The target is a polymerase nucleotidyl transferase domain-containing protein from Pseudomonadota.

Target sequence: MDKDLVIAKLREHQDELRAAGAEHVSIFGSVARGEATEGSDLDLLVTFSEPVTRSGLGFIGAMSDLKALVDGITGAQSVDIVPGPVTPRSARGERLHRNIERDRADAY

Starting minibinder: SLARYRRKIKKFRQAKKFLQTAYPEYDGTLKEIAPKVIEDLKEIIKLLKELFGGKKTKEVKEDIKDRKEFIKLYMERVKDDPEYVKQLQEILNQ

Computed backbone of the complex, before any changes:
């Protein structure tokens, strides 16, 4: 999966993604590093709008809805949504945070 | 109103589906929103009582079943915080 193509598709569809509550979208992981294969996950870091984050069940639902939208937009077999900001609280979380910040490429 | 209740139930079912497959990395966010989730669950119970008056229609029974399943799934994701677990257990028994 090509990094620049994914970013272009996300930018092209940003009105739909913003309407779903995604105010800011970045990619990270293997796609962002240019190391993706056909089976690679598409990893997104998403900043959700305040109306979404103020709702408990609505926030969880928005993550689910966004995953489905991005799947349709990009054709990715597996889309992972990580809600931002990432606040690391464990060694695993510290590793995730470092990986995101190292690799991150903004779509919008 | 009944439309408001059904919209909340729809959001609730979407949230349940997500939790069934969500990675552990989401646990931090799920803990941060726990007060809002608990408030939403209390509102759903209140609306159910107001709209249905204790009647156990097929729709009501399914909604209660789905609510209990969600609460069990959500408690597993926030189990490090005993105050939220306590509040969720109290809701589960309603």
């Amino acid at each position: 999966m090509d990094k620049d193509l994914v970013i272009a598709k996300l930018r092209e569809h940003q009105d739909e993604l913003r309407a779903a509550g995604a105010e800011h979208v970045s990619i990270f992981g293997s796609v962002a590093r240019g190391e993706a294969t056909e089976g690679s996950d598409l990893d997104l870091l998403v900043t959700f709008s305040e109306p979404v984050t103020r709702s408990g069940l609505g926030f969880i639902g928005a993550m689910s809805d966004l995953k489905a939208l991005v799947d349709g937009i990009t054709g990715a077999q597996s889309v992972d949504i990580v809600p931002g900001p990432v606040t690391p609280r464990s060694a695993r979380g510290e590793r995730l945070h470092r990986n995101i910040e190292r690799d991150r490429a903004d779509a919008y | 109103s009944l439309a408001r209740y059904r919209r909340k139930i729809k959001k609730f079912r979407q949230a349940k589906k997500f939790l069934q497959t969500a990675y552990p990395e989401y646990d931090g966010t799920l803990k941060e929103i726990a007060p809002k989730v608990i408030e939403d669950l209390k509102e759903i119970i209140k609306l159910l009582k107001e709209l249905f008056g204790g009647k156990k229609t097929k729709e009501v029974k399914e909604d209660i079943k789905d609510r209990k399943e969600f609460i069990k799934l959500y408690m597993e994701r926030v189990k490090d915080d005993p105050e939220y677990v306590k509040q969720l257990q109290e809701i589960l028994n309603q």

All structures and binding effects described here are computed predictions, not measurements.

What does A3E+T29Y in the binder do to binding? It impairs predicted binding, so the starting design remains the template, the best design so far. Binder A3 has no lasting contact with the target, while T29, on helix 2, rests against target P83. The variant cannot be placed reliably on the target. Tyrosine may be too bulky at position 29, but the trial does not separate the two substitutions.

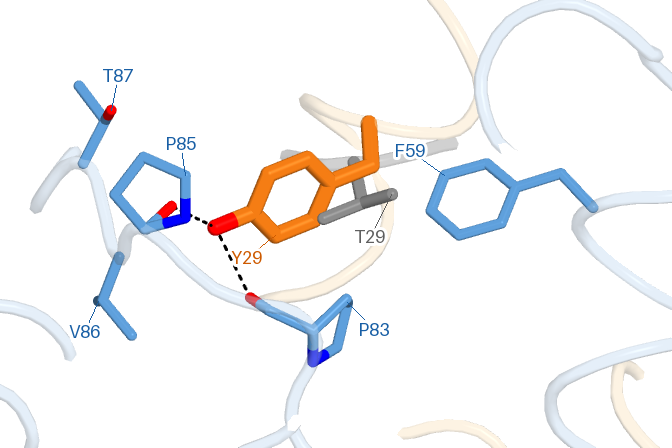
T29Y near target F59, P83 and V86, with the old side chain in gray, the new one in orange and target residues in blue. Each close-up shows one of several predicted models, with close polar atoms joined by dashes; a bond that most other predictions lack is treated as absent in the text.

If you tried A15V, what would you anticipate? The prediction is a decline in binding. Binder A15, on helix 1, nestles against target L57 and I60, and with valine no convincing complex emerges. Both side chains are nonpolar, which suggests that the problem is a lack of room.

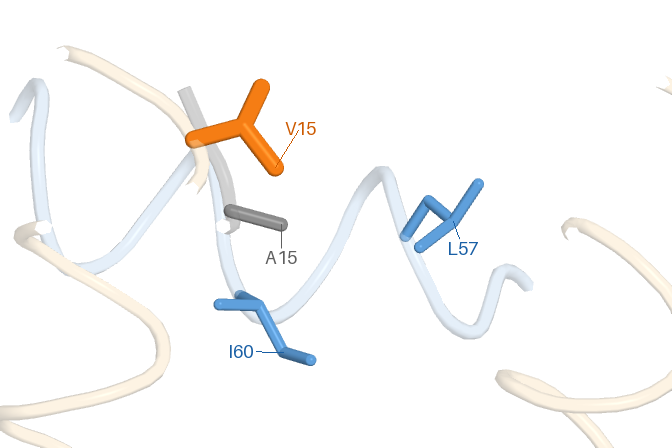
A15V overlaid on the earlier design's pose, beside target L57 and I60.

Does F18L+K31D sacrifice binding strength? No, predicted strength is roughly preserved, and the template stays. On helix 1, F18 lies against target I60 and S64; leucine keeps both contacts and also reaches target M63. An aromatic ring therefore seems optional if another sizeable hydrophobic group replaces it. Binder position 31 makes no steady contact as either lysine or aspartate.

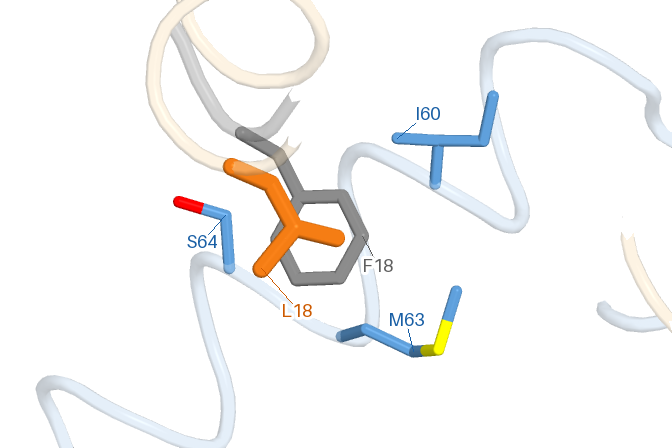
F18L with target I60, M63 and S64.

Is binding up, down or flat after K36Q? Flat, as modelled, so K36 is retained. This helix 2 lysine hydrogen-bonds to the backbone of target T53, whereas glutamine leans on target S55 and G56. Elsewhere, binder Q14 gains a hydrogen bond to target D65, and binder D40 loses one to target G56. The exchanges appear to cancel out.

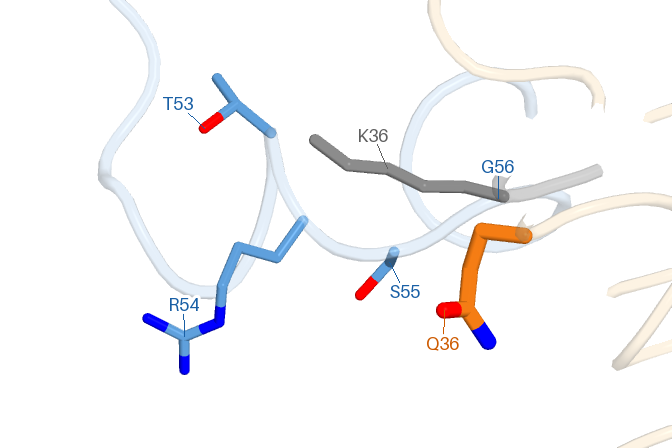
K36Q alongside target T53, R54, S55 and G56.

Would F18T+Y26L strengthen, weaken or preserve binding? Weaken it, by this computed estimate. Binder F18 covers target I60 and S64, while binder Y26 touches target M63 and hydrogen-bonds to the backbone of target I81. Threonine offers less nonpolar surface, and leucine has no hydrogen-bonding side chain. Either loss could matter, but the variant yields no dependable pose to inspect.

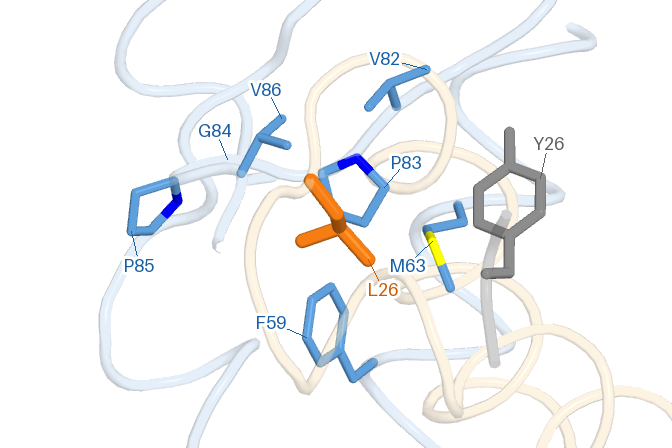
Y26L superimposed on the earlier design's pose, near target F59, M63, V82 and P83.

How would you characterize binding after K11D+F12L? Greatly improved in the prediction, and this becomes the template. Both positions sit on helix 1. Binder K11 touches target G58, and the shorter aspartate touches target L57 as well, while L12 keeps the contact F12 makes with that leucine. A salt bridge also appears between binder E32 and target R89. Smaller side chains may let the helix settle more snugly, though neither substitution can take the credit alone.

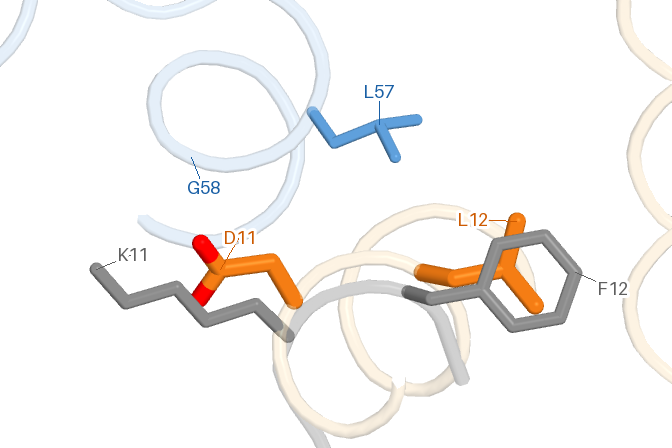
K11D+F12L beside target L57 and G58.

What would you expect from Y23K+K31Y? An improvement in predicted binding, and both substitutions are carried forward. In a binder loop, Y23 only grazes target D80, whereas lysine forms a salt bridge with target D41. Binder position 31 has no stable contact before or after, so the likelier cause is the positive charge now facing an acidic patch.

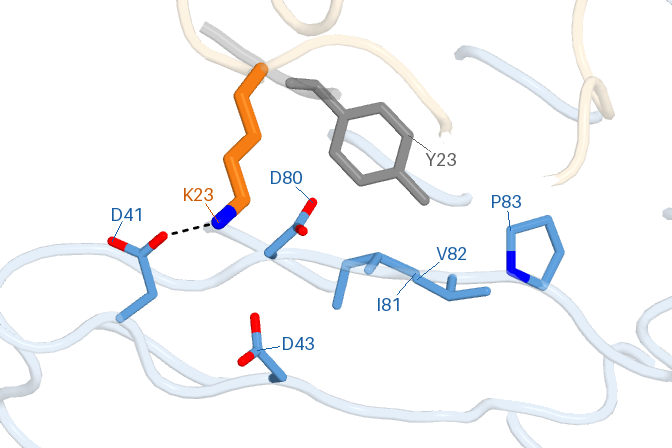
Y23K near target D41, D43 and D80.

Does I33P cost binding strength? No, computed strength improves, and P33 joins the template. Proline often disrupts helices, yet here in helix 2 it keeps isoleucine's contacts with target F59 and I60. Around it, binder F18 reaches target I81, binder T21 meets target K67, and binder Y26 hydrogen-bonds to target D43. Other contacts lapse, including the bond from binder K36 to target T53. Proline may reshape the helix in a way that suits the wider interface.

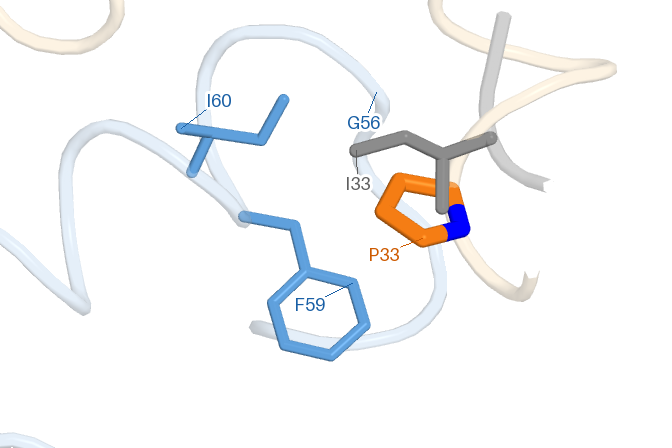
I33P with target G56, F59 and I60.

Up, down or flat: where does F18T+T21K take binding? Sharply down, in the prediction. Binder F18 now spans target I60, M63, S64 and I81. Threonine hydrogen-bonds to target S64 and the I60 backbone, but its packing shrinks to I60 alone. Farther along helix 1, K21 loses the contact T21 makes with target K67. The new hydrogen bonds apparently cannot make up for the combined loss of packing.

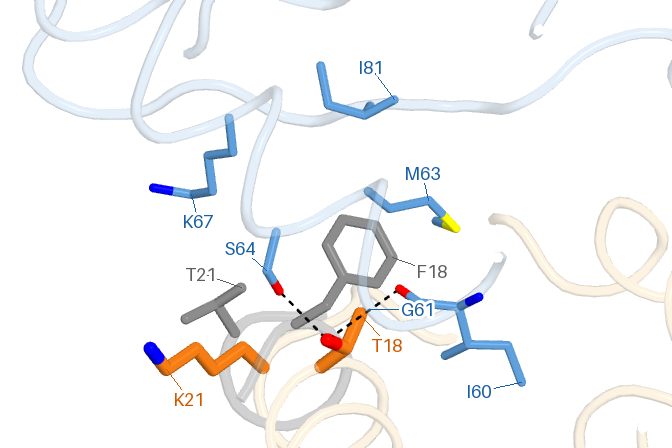
F18T+T21K facing target I60, M63, S64, K67 and I81.

What is your best estimate for E32G: stronger, weaker or the same? Weaker, by this prediction, so E32 stays. In the current template this helix 2 glutamate lies against target F59, and glycine leaves nothing to hold that contact. Glycine also tends to loosen helices, which may add to the cost.

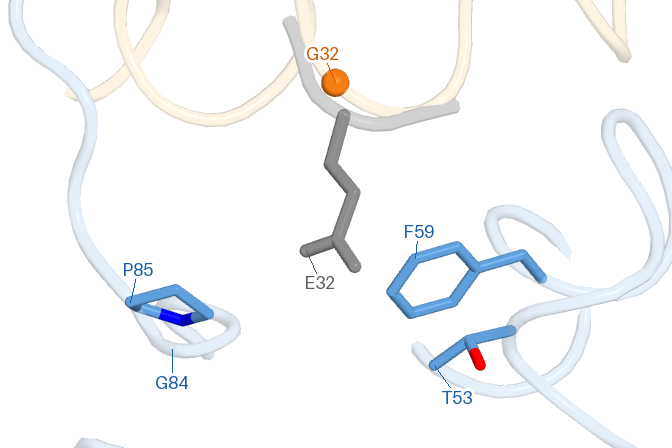
E32G near target T53, F59, G84 and P85.

What is the effect of F18P+K36G? Severely impaired binding is predicted. The pair removes both the binder ring covering the patch around target I60 and M63 and the lysine resting on target R54 and S55. No trustworthy complex results, so the cause is uncertain. Besides removing contacts, proline and glycine could destabilize helices 1 and 2.

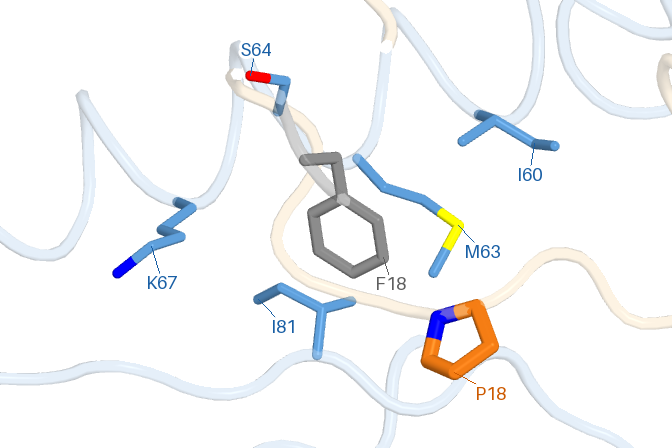
F18P laid over the earlier design's pose, with target I60, M63, S64 and I81.

If you put D40L+D80H into the binder, what would follow? A steep decline in predicted binding. Binder D40, on helix 2, hydrogen-bonds to the backbone of target L57; leucine touches target G56 and L57 but cannot supply that bond. The binder's own D80, in a loop, contacts target R89 and hydrogen-bonds to target S90, whereas histidine merely brushes R89. Either lost polar anchor could explain the drop.

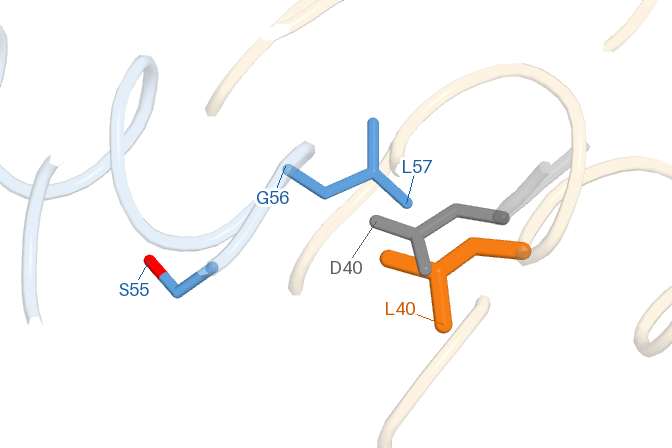
D40L beside target S55, G56 and L57.

Does A15F give up binding strength? Yes, a great deal of it, as modelled. The ring touches target L57 as well as I60, but binder Q14 loses its hydrogen bond to target D65, and binder F18 parts from target S64 and I81. Together with A15V, this suggests that position 15 must stay small for its neighbors on helix 1 to seat properly.

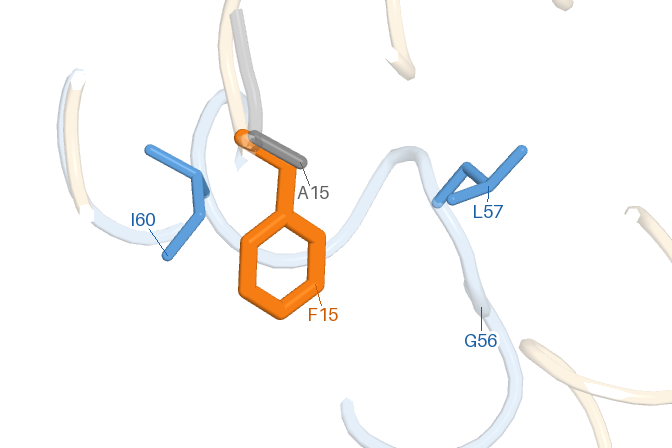
A15F with the old binder overlaid on the new pose, near target G56, L57 and I60.

Does binding go up, go down or stay flat with G28D? Up, by prediction, and D28 enters the template. Glycine at this helix 2 position has no persistent target contact. Aspartate hydrogen-bonds to the backbone of target R89 and S90 and to the S90 side chain, and it also touches target G93. A carboxylate suits backbone amides and a serine hydroxyl, so it plausibly gives the binder a new grip on this target loop.

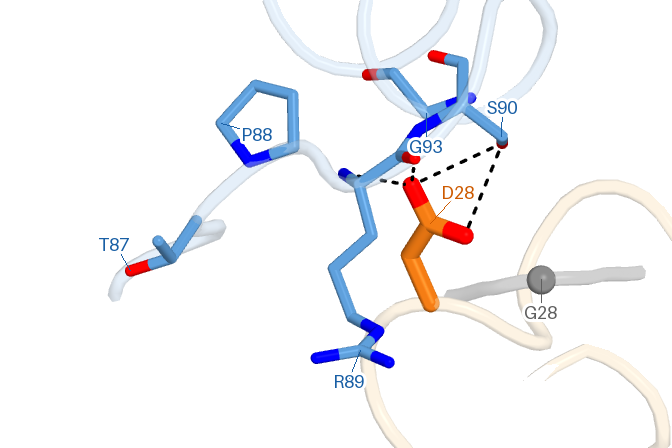
G28D with target R89, S90 and G93.

Is Q14A likely to strengthen, weaken or preserve binding? Preserve it, by this computed estimate, and the template keeps Q14. Alanine at this helix 1 position still touches target G61 but gives up glutamine's hydrogen bond to target D65. The bond between binder T21 and target K67 also disappears. Neither seems essential, perhaps because water can satisfy these polar groups about as well.

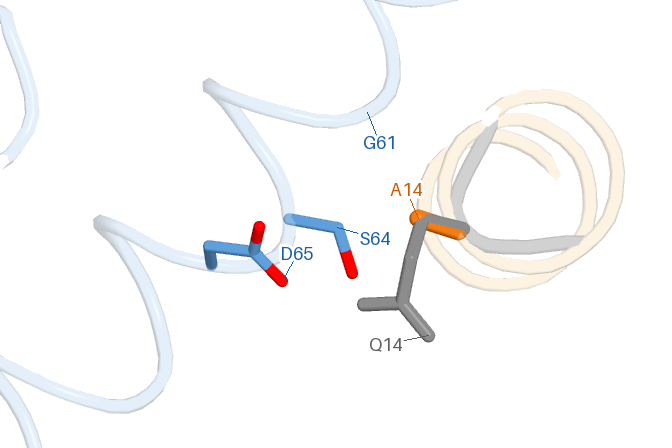
Q14A near target G61, S64 and D65.

How does binding fare with D28Y+V37L? It is essentially unchanged in the prediction, and neither substitution is kept. Tyrosine trades aspartate's bonds to the target loop for contacts with target V86, G93 and L96 and a hydrogen bond to target H97. Farther along helix 2, L37 keeps valine's contact with target G56 and adds target L57, while binder Y26 loses its bond to target D43. Position 28 may have more than one useful way to engage, although V37L could be masking a loss.

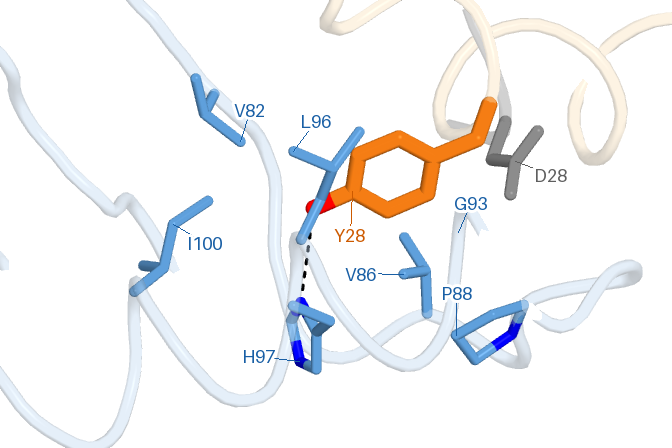
D28Y among target V86, G93, L96 and H97.

The best design overall carries K11D+F12L+Y23K+G28D+K31Y+I33P. It is predicted to bind far better than the start, with a confidently modelled interface.

Final sequence: SLARYRRKIKDLRQAKKFLQTAKPEYDDTLYEPAPKVIEDLKEIIKLLKELFGGKKTKEVKEDIKDRKEFIKLYMERVKDDPEYVKQLQEILNQ

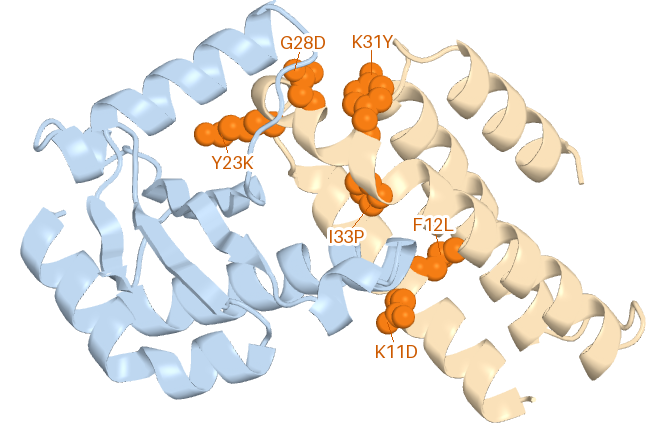
The final complex, with the target in pale blue, the binder in pale orange and side chains that differ from the start as orange spheres.

The predictions favor a binder that fits closely over the target's hydrophobic L57, F59, I60 and M63. Binder L12, A15, F18 and P33 cover this surface, supported by F70 and Y74 from helix 3. Position 15 does best as alanine, position 18 appears to need a substantial hydrophobe such as phenylalanine or leucine, and proline outperforms isoleucine at 33. The smaller D11 and L12 are favored as a pair.

Around that core, the predictions favor matched polar groups: binder K23 against target D41 and D80, binder Y26 bonding to target D43 and D80, binder D28 at the target's R89 and S90, and binder D40 on the backbone of target G56 and L57. Q14A and K36Q are tolerated. The changes to avoid are extra bulk at binder position 15 and glycine at 32. Paired trials also caution, less decisively, against threonine or proline at 18, tyrosine at 29, glycine at 36, and replacing the binder's hydrogen-bonding Y26, D40 or D80.